# Side-chain replacements in a nanobody designed against a bacterial glutaredoxin

The target was a bacterial glutaredoxin: MKDNDIISKIQHEIKSNDIVLYMKGTSDVPQCGFSGLVVNILQKMNLAFKSINVLEDPELRTAIKQFTNWPTIPQLYIKGEFIGGCDIVREMYQSGELHELIKSKGIALT

The starting nanobody, numbered sequentially along its chain, was: EVQLVESGGGLVQTGGSLRLSCTASGSISNFFFMGWYRQVPGTQYELVAGIFSDGITGYEDSVKGRFTISRDNAKNTLYLQMNSLKPEDTGMYYCAGRLPSEVKFSWGQGTQVTVSS

A model of the two together, with the target as the first chain:
Amino acid sequence: MKDNDIISKIQHEIKSNDIVLYMKGTSDVPQCGFSGLVVNILQKMNLAFKSINVLEDPELRTAIKQFTNWPTIPQLYIKGEFIGGCDIVREMYQSGELHELIKSKGIALT
Amino acid sequence: EVQLVESGGGLVQTGGSLRLSCTASGSISNFFFMGWYRQVPGTQYELVAGIFSDGITGYEDSVKGRFTISRDNAKNTLYLQMNSLKPEDTGMYYCAGRLPSEVKFSWGQGTQVTVSS
Repeated sequence: MKDNDIISKIQHEIKSNDIVLYMKGTSDVPQCGFSGLVVNILQKMNLAFKSINVLEDPELRTAIKQFTNWPTIPQLYIKGEFIGGCDIVREMYQSGELHELIKSKGIALT
Repeated sequence: EVQLVESGGGLVQTGGSLRLSCTASGSISNFFFMGWYRQVPGTQYELVAGIFSDGITGYEDSVKGRFTISRDNAKNTLYLQMNSLKPEDTGMYYCAGRLPSEVKFSWGQGTQVTVSS
């Protein structure tokens, strides 16, 4: 099976949801310290997000890294745009840049 | 450009230990994030352990409790202490780092770790 179906699935998910986090584990039970770090940040910012557990789908895990040309999980998407992994997201959170991005995109808080 | 050079890889038996070193040509204190990545040829990279400029660390669950990332800013060296090694830990280990406000990582050339049964 070609990767085209998986790429279409990724594009659909990131278009259909304001905030999408591809992660290891679930937002309730992260299974990687890097994924848990991003979940914690999003929760501290009171942001609703869709989490997608790549451990349940090895083909998705491979495809998402190729889709962004980003070598690791987690991967954060906001309004269809790839933002970064745990290191970039944490840097943007600490600087206030992530808050400004959320505000500029008109994303409502919970 | 900061250059990163790994050392300390080798052949070790299951249950053994290795310490990887990554020496930088410039100051490692300038990196916002540094990490150890591993790859089996023909597969994708996995982030194994990372350390932020403020000392916060993160680990892949499969190595947590067995691996310890640390750094010595005075020696411009990042370390990965690997204990209780398993055959699944076999791979090429790369040191990489990213400066503040940049997307691009600086990567080392890698050091091979082979864990035999």

All structures and changes in binding described here were predicted by a computational model, and none was measured.

## The CDR loops and the target helices

It would seem that F33→Q/F105→Y left predicted affinity for the target far below that of the starting design, which remained the template. In CDR1, Q33 lay against target D87, as the phenylalanine had. In CDR3, where F105 had only grazed D87, the tyrosine hydrogen-bonded to it and rested on target W70. Binder F32 also gained contact with D87. These gains did not explain the decline, although losing the ring at position 33 may have been costly.

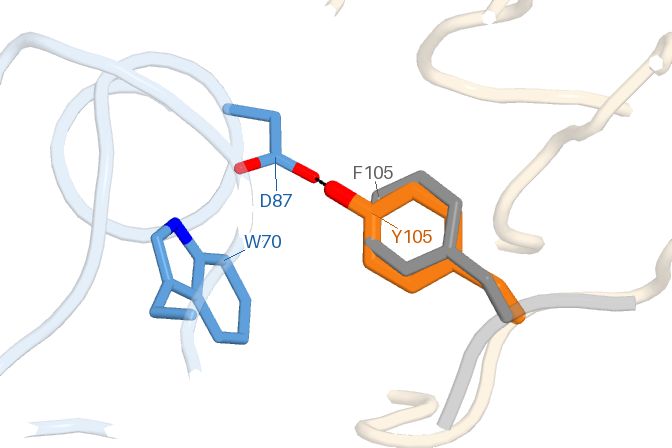
F105→Y beside target W70 and D87, with the old side chain in gray, the new one in orange and target residues in blue. Only one of the repeated predictions is pictured each time, with dashes for its possible hydrogen bonds; the text follows the consensus of the predictions, so the two can differ.

In the model, I56→L pushed binding upward, and this mutant became the template. Both side chains at this CDR2 position leaned on target R90, while binder F52 lost its contact with target C86. The contacts offered no clear reason for the gain. Leucine branches farther from the backbone than isoleucine and may have fitted better along the arginine's aliphatic stem.

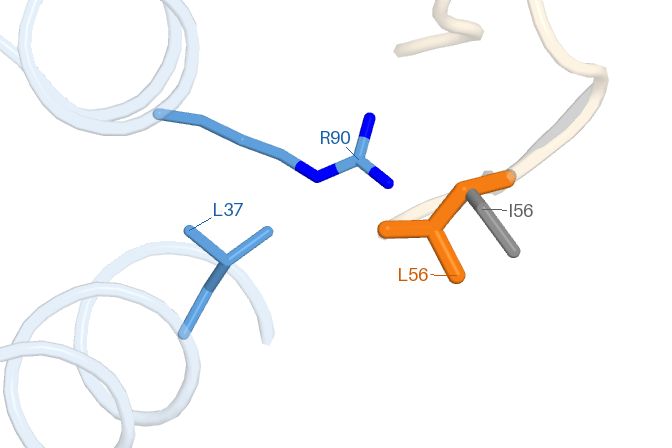
I56→L with target L37 and R90.

The binder bearing G50→A/F52→L/G58→A was predicted to stick to the target far worse than the template, and no reliable arrangement of the complex emerged. All three positions lay in CDR2. In the template, F52 spanned target L37, D87 and R90, and both glycines sat at the margin of target F34. A smaller side chain at 52 or crowding by the added methyl groups could have been responsible.

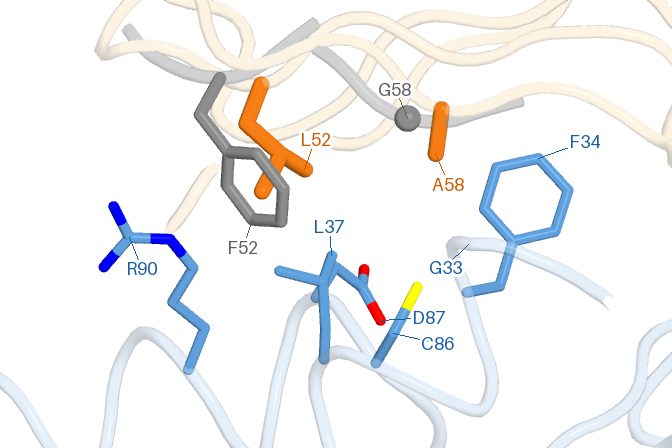
F52→L and G58→A with target G33, F34, L37, D87 and R90.

G50→S/S101→G appeared to leave computed affinity much lower. S50 pressed against target F34, which the glycine had only brushed. In CDR3, G101 kept the hydrogen bond to target E91, since that bond came from the backbone. A hydroxyl may have been unwelcome beside the aromatic ring, or the new glycine may have loosened CDR3, but the mutant did not distinguish these explanations.

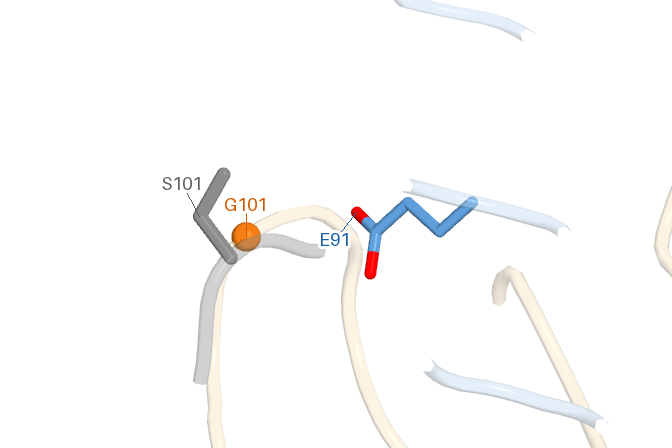
S101→G with target E91.

In essence, F52→W/G58→D drove predicted binding sharply downward, and the model could not place the binder with confidence. Tryptophan put a larger ring system where F52 had met target L37, D87 and R90, while aspartate brought a charge close to the nonpolar target F34. Either could have disrupted a close fit.

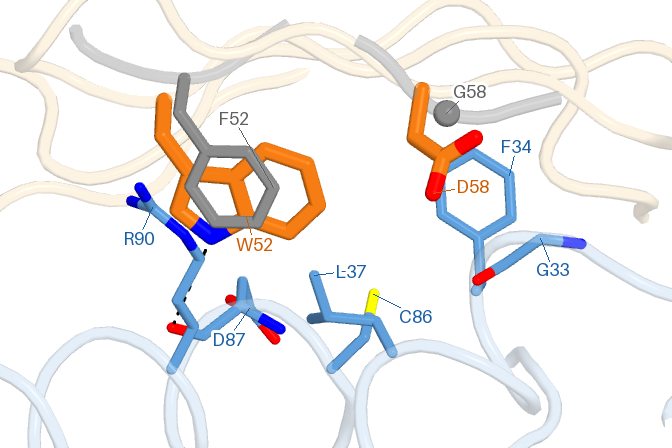
F52→W and G58→D with target G33, F34, L37, D87 and R90.

## CDR1 and CDR3 near target W70, D87 and E91

The binder bearing V103→T was expected to hold the target about as well as the template, and the replacement was not kept. This CDR3 valine had made only glancing contact with target W70, and the threonine was similarly marginal against target I88. Exchanging a methyl for a hydroxyl probably mattered little at so peripheral a position.

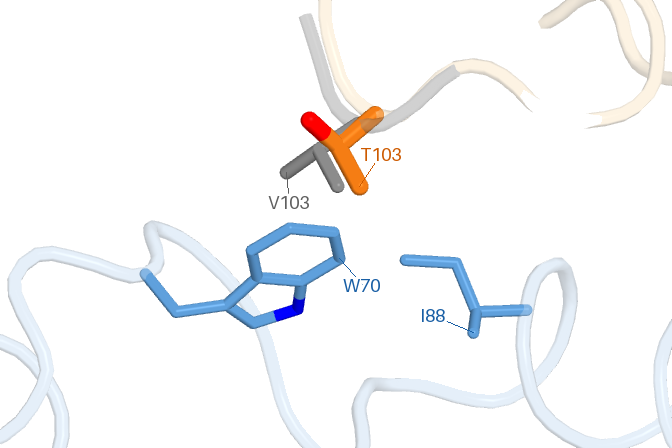
V103→T with target W70 and I88.

It would seem that L56→D/R98→Y/F105→Y lowered modelled affinity. D56 added a salt bridge to the existing contact with target R90, and Y105 again reached target W70 and hydrogen-bonded to D87. In CDR3, however, Y98 rested on target I88 and gave up the arginine's salt bridges to D87 and E91. Binder F32 gained contact with target R90 and Q94, and binder P100 with E91, but the backbone hydrogen bonds from binder Y59 to target G33 and from binder S101 to E91 disappeared. The new interactions apparently did not make up for those lost.

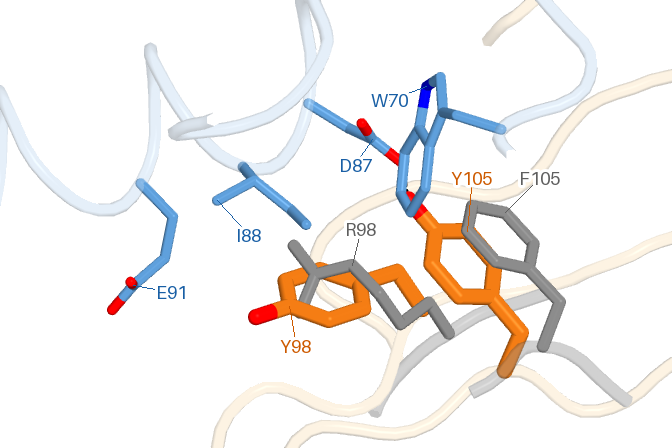
R98→Y and F105→Y with target W70, D87, I88 and E91.

On its own, F32→I pushed computed binding steeply downward. The CDR1 phenylalanine had lain against target E91, which the isoleucine scarcely reached, and a new contact between binder R98 and target I88 did not compensate. This suggested that position 32 needed enough reach to cover the glutamate side chain, which the shorter, β-branched isoleucine lacked.

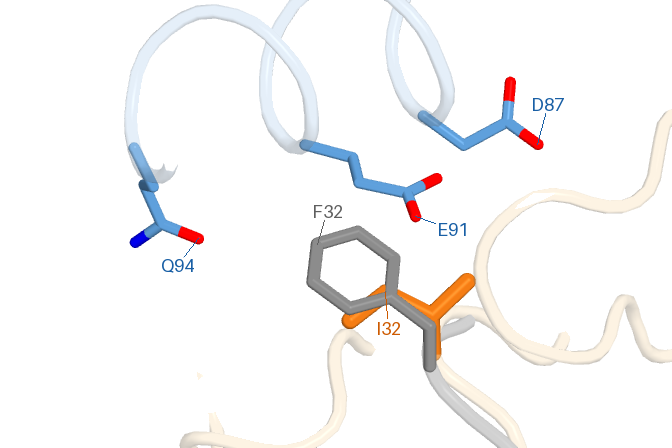
F32→I with target D87, E91 and Q94.

The binder bearing F32→Y/F105→Y was predicted to stick better than the template, and both tyrosines were carried forward. Y32 preserved the ring contact with target E91 and added hydrogen bonds to the E91 backbone and to target Q94. Y105 turned glancing contacts into packing against target W70 and a hydrogen bond to D87, while binder R98 settled against target I88. Tyrosine plausibly suited both sites because it kept the ring and offered a hydroxyl to nearby polar groups, although neither replacement was tested alone.

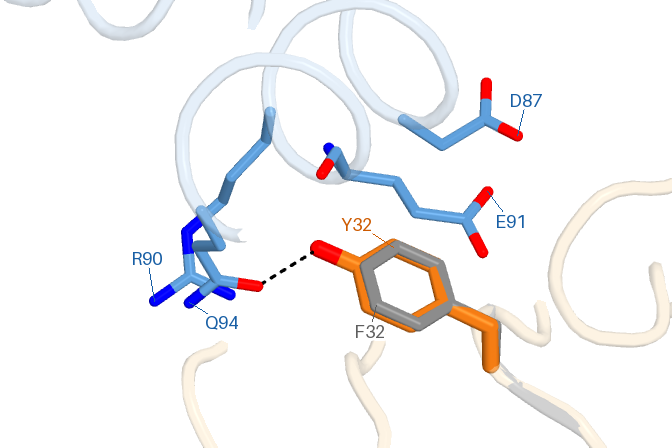
F32→Y with target D87, R90, E91 and Q94.

## CDR2 against target G33, F34 and L37

N30→D/G58→A/E102→R seemed to leave predicted affinity higher, and all three replacements entered the template. Position 30 in CDR1 and position 102 in CDR3 had no lasting contact with the target before or after. A58 fitted against target G33 and F34, where glycine had hardly made contact, and binder L56 now also reached target L37. The methyl group may have filled a small gap, but longer-range effects of the altered charges could not be excluded.

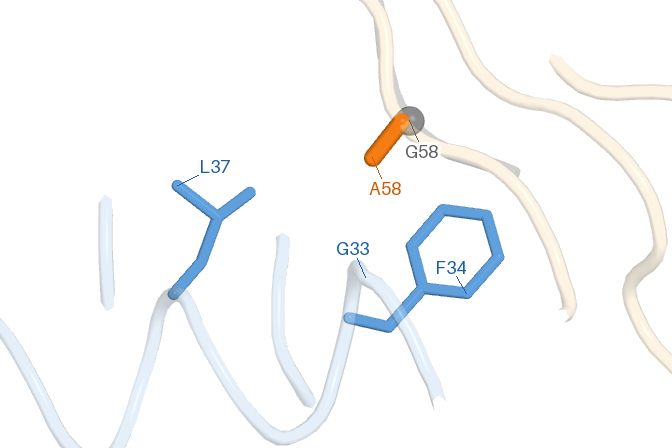
G58→A with target G33, F34 and L37.

In the calculations, F52→L/A58→G sent binding far downward. L52 touched target F34 and D87 but no longer L37 or R90, and G58 gave up the packing against target G33 and F34. Binder Y32 gained contact with D87 and traded its hydrogen bond to the target E91 backbone for one to R90, while binder F33 met F34. In the framework, Y45 lost its backbone hydrogen bond to target K65, and E46 its salt bridge to target K24. Shrinking both CDR2 side chains thus appeared to shift the binder across the whole site.

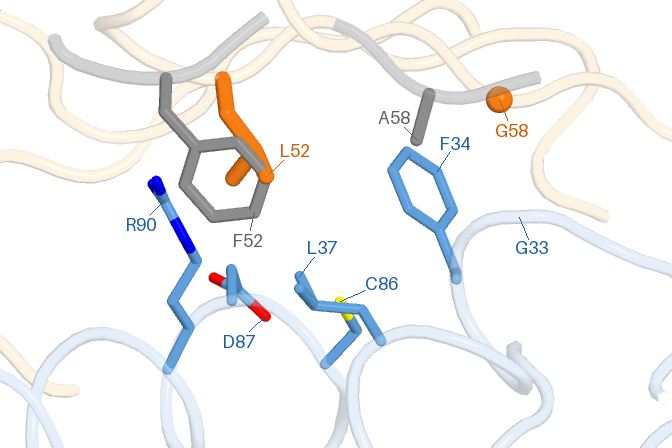
F52→L and A58→G with target G33, F34, L37, D87 and R90.

## The target surface around R90 and E91

The binder bearing Y32→S/R98→W was expected to adhere far less well than the template. Serine hardly reached target E91 and lost the tyrosine's hydrogen bonds to E91 and Q94. Tryptophan retained the contact with target I88 but could not replace the arginine's salt bridges to D87 and E91. Binder P100 gained contact with E91, whereas binder S101 lost its bond to that residue and binder A58 left target G33. Stripping partners from the acidic patch was a likely cause.

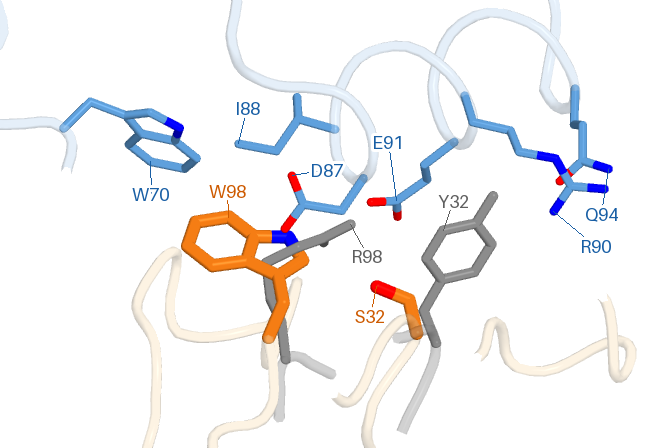
Y32→S and R98→W with target D87, I88, E91 and Q94.

It would seem that S101→R left computed affinity about where it was, so the template kept its serine. The arginine preserved the backbone hydrogen bond to target E91 and added a salt bridge to target E97. Such a pair at the edge of an interface may gain little once the costs of shedding water and restraining a long side chain are paid.

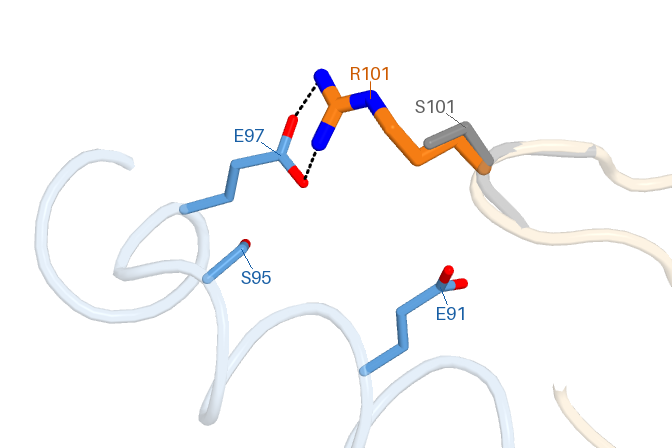
S101→R with target E91, S95 and E97.

Basically, P100→R moved predicted binding in neither direction, and it was not adopted. Proline and arginine at this CDR3 position both merely skimmed target E91, although binder F33 gained contact with target F34. The positive charge formed no salt bridge, suggesting that mere proximity to an acidic residue was insufficient.

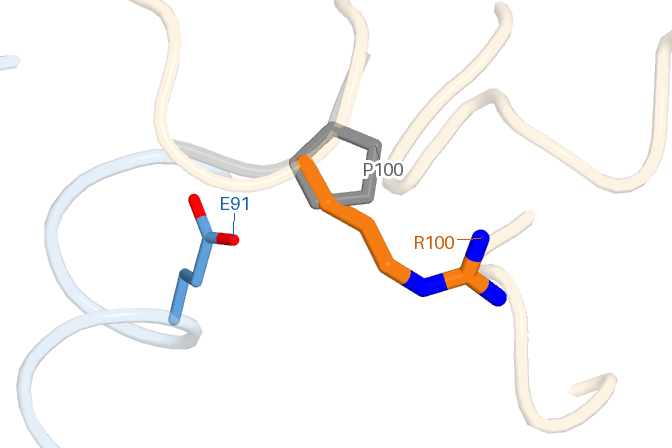
P100→R with target E91.

The binder bearing F52→M/L56→R/S101→N was predicted to stick far worse than the template, with no dependable model of the complex. Flexible methionine replaced the ring that had spanned target L37, D87 and R90. Arginine put a positive charge where leucine had lain against L37 and the likewise positive R90. The CDR2 changes seemed likelier causes than N101, since position 101 had bonded to target E91 through its backbone, but none was isolated.

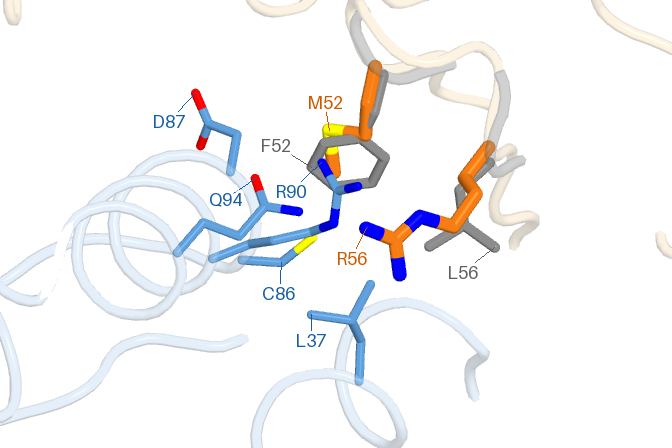
F52→M and L56→R with target L37, D87 and R90.

Y32→L/Y105→D appeared to leave modelled affinity lower, and the template was retained. Leucine still lay against target E91 but lacked the hydrogen bonds to its backbone and to Q94. D105 lost the tyrosine's contacts with target W70 and D87, and may have been repelled by the latter. Binder S101 also lost its bond to E91. New contacts from binder R98 to D87 and from binder R102 to E91, along with a salt bridge from R102 to target E97, evidently fell short of compensating.

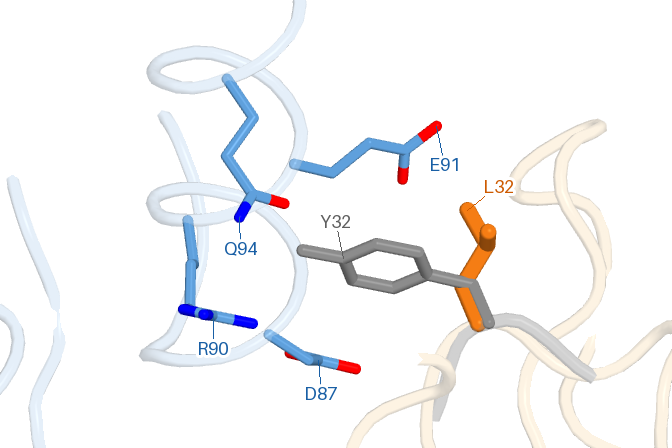
Y32→L with target D87, R90, E91 and Q94.

## The interface as a whole

The best design carried N30→D/F32→Y/I56→L/G58→A/E102→R/F105→Y. Its interface was modelled with confidence, and it was predicted to bind far better than the starting nanobody.

Its sequence was: EVQLVESGGGLVQTGGSLRLSCTASGSISDFYFMGWYRQVPGTQYELVAGIFSDGLTAYEDSVKGRFTISRDNAKNTLYLQMNSLKPEDTGMYYCAGRLPSRVKYSWGQGTQVTVSS

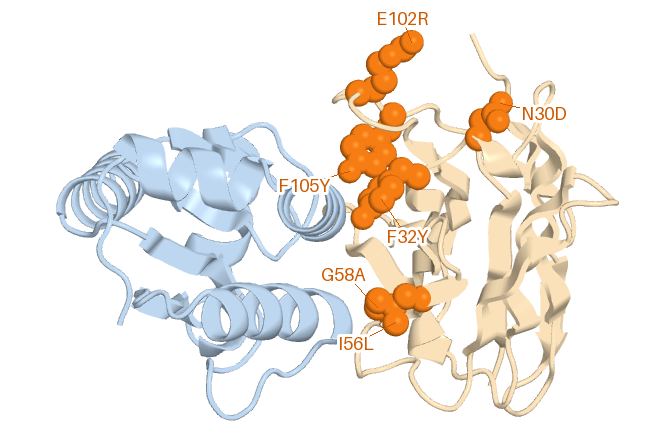
The whole complex, with the target in pale blue, the binder in pale orange and side chains that differ from the start as orange spheres.

Around target D87 and E91, the predictions favored aromatic rings and complementary polar groups: tyrosine at binder position 32 for E91 and Q94, tyrosine at 105 for W70 and D87, phenylalanine at 33, and arginine at 98 to bridge the acids. Along target G33, F34, L37 and R90, they favored a close nonpolar fit from binder F52, L56 and A58, with glycine retained at 50 and D54 paired with R90. The binder framework, never varied, completed the interface, with Y37 and L47 on target T72, and E46 and E60 facing the basic patch of target K24, R61 and K65.

The predictions argued against isoleucine at binder position 32. They also disfavored every mutant that replaced F33, G50, F52 or R98, put serine or leucine at 32, or placed a charge at 56, 58 or 105, although each of these changes came with others. The replacements tried singly at 100, 101 and 103 made little predicted difference, even when one added a salt bridge.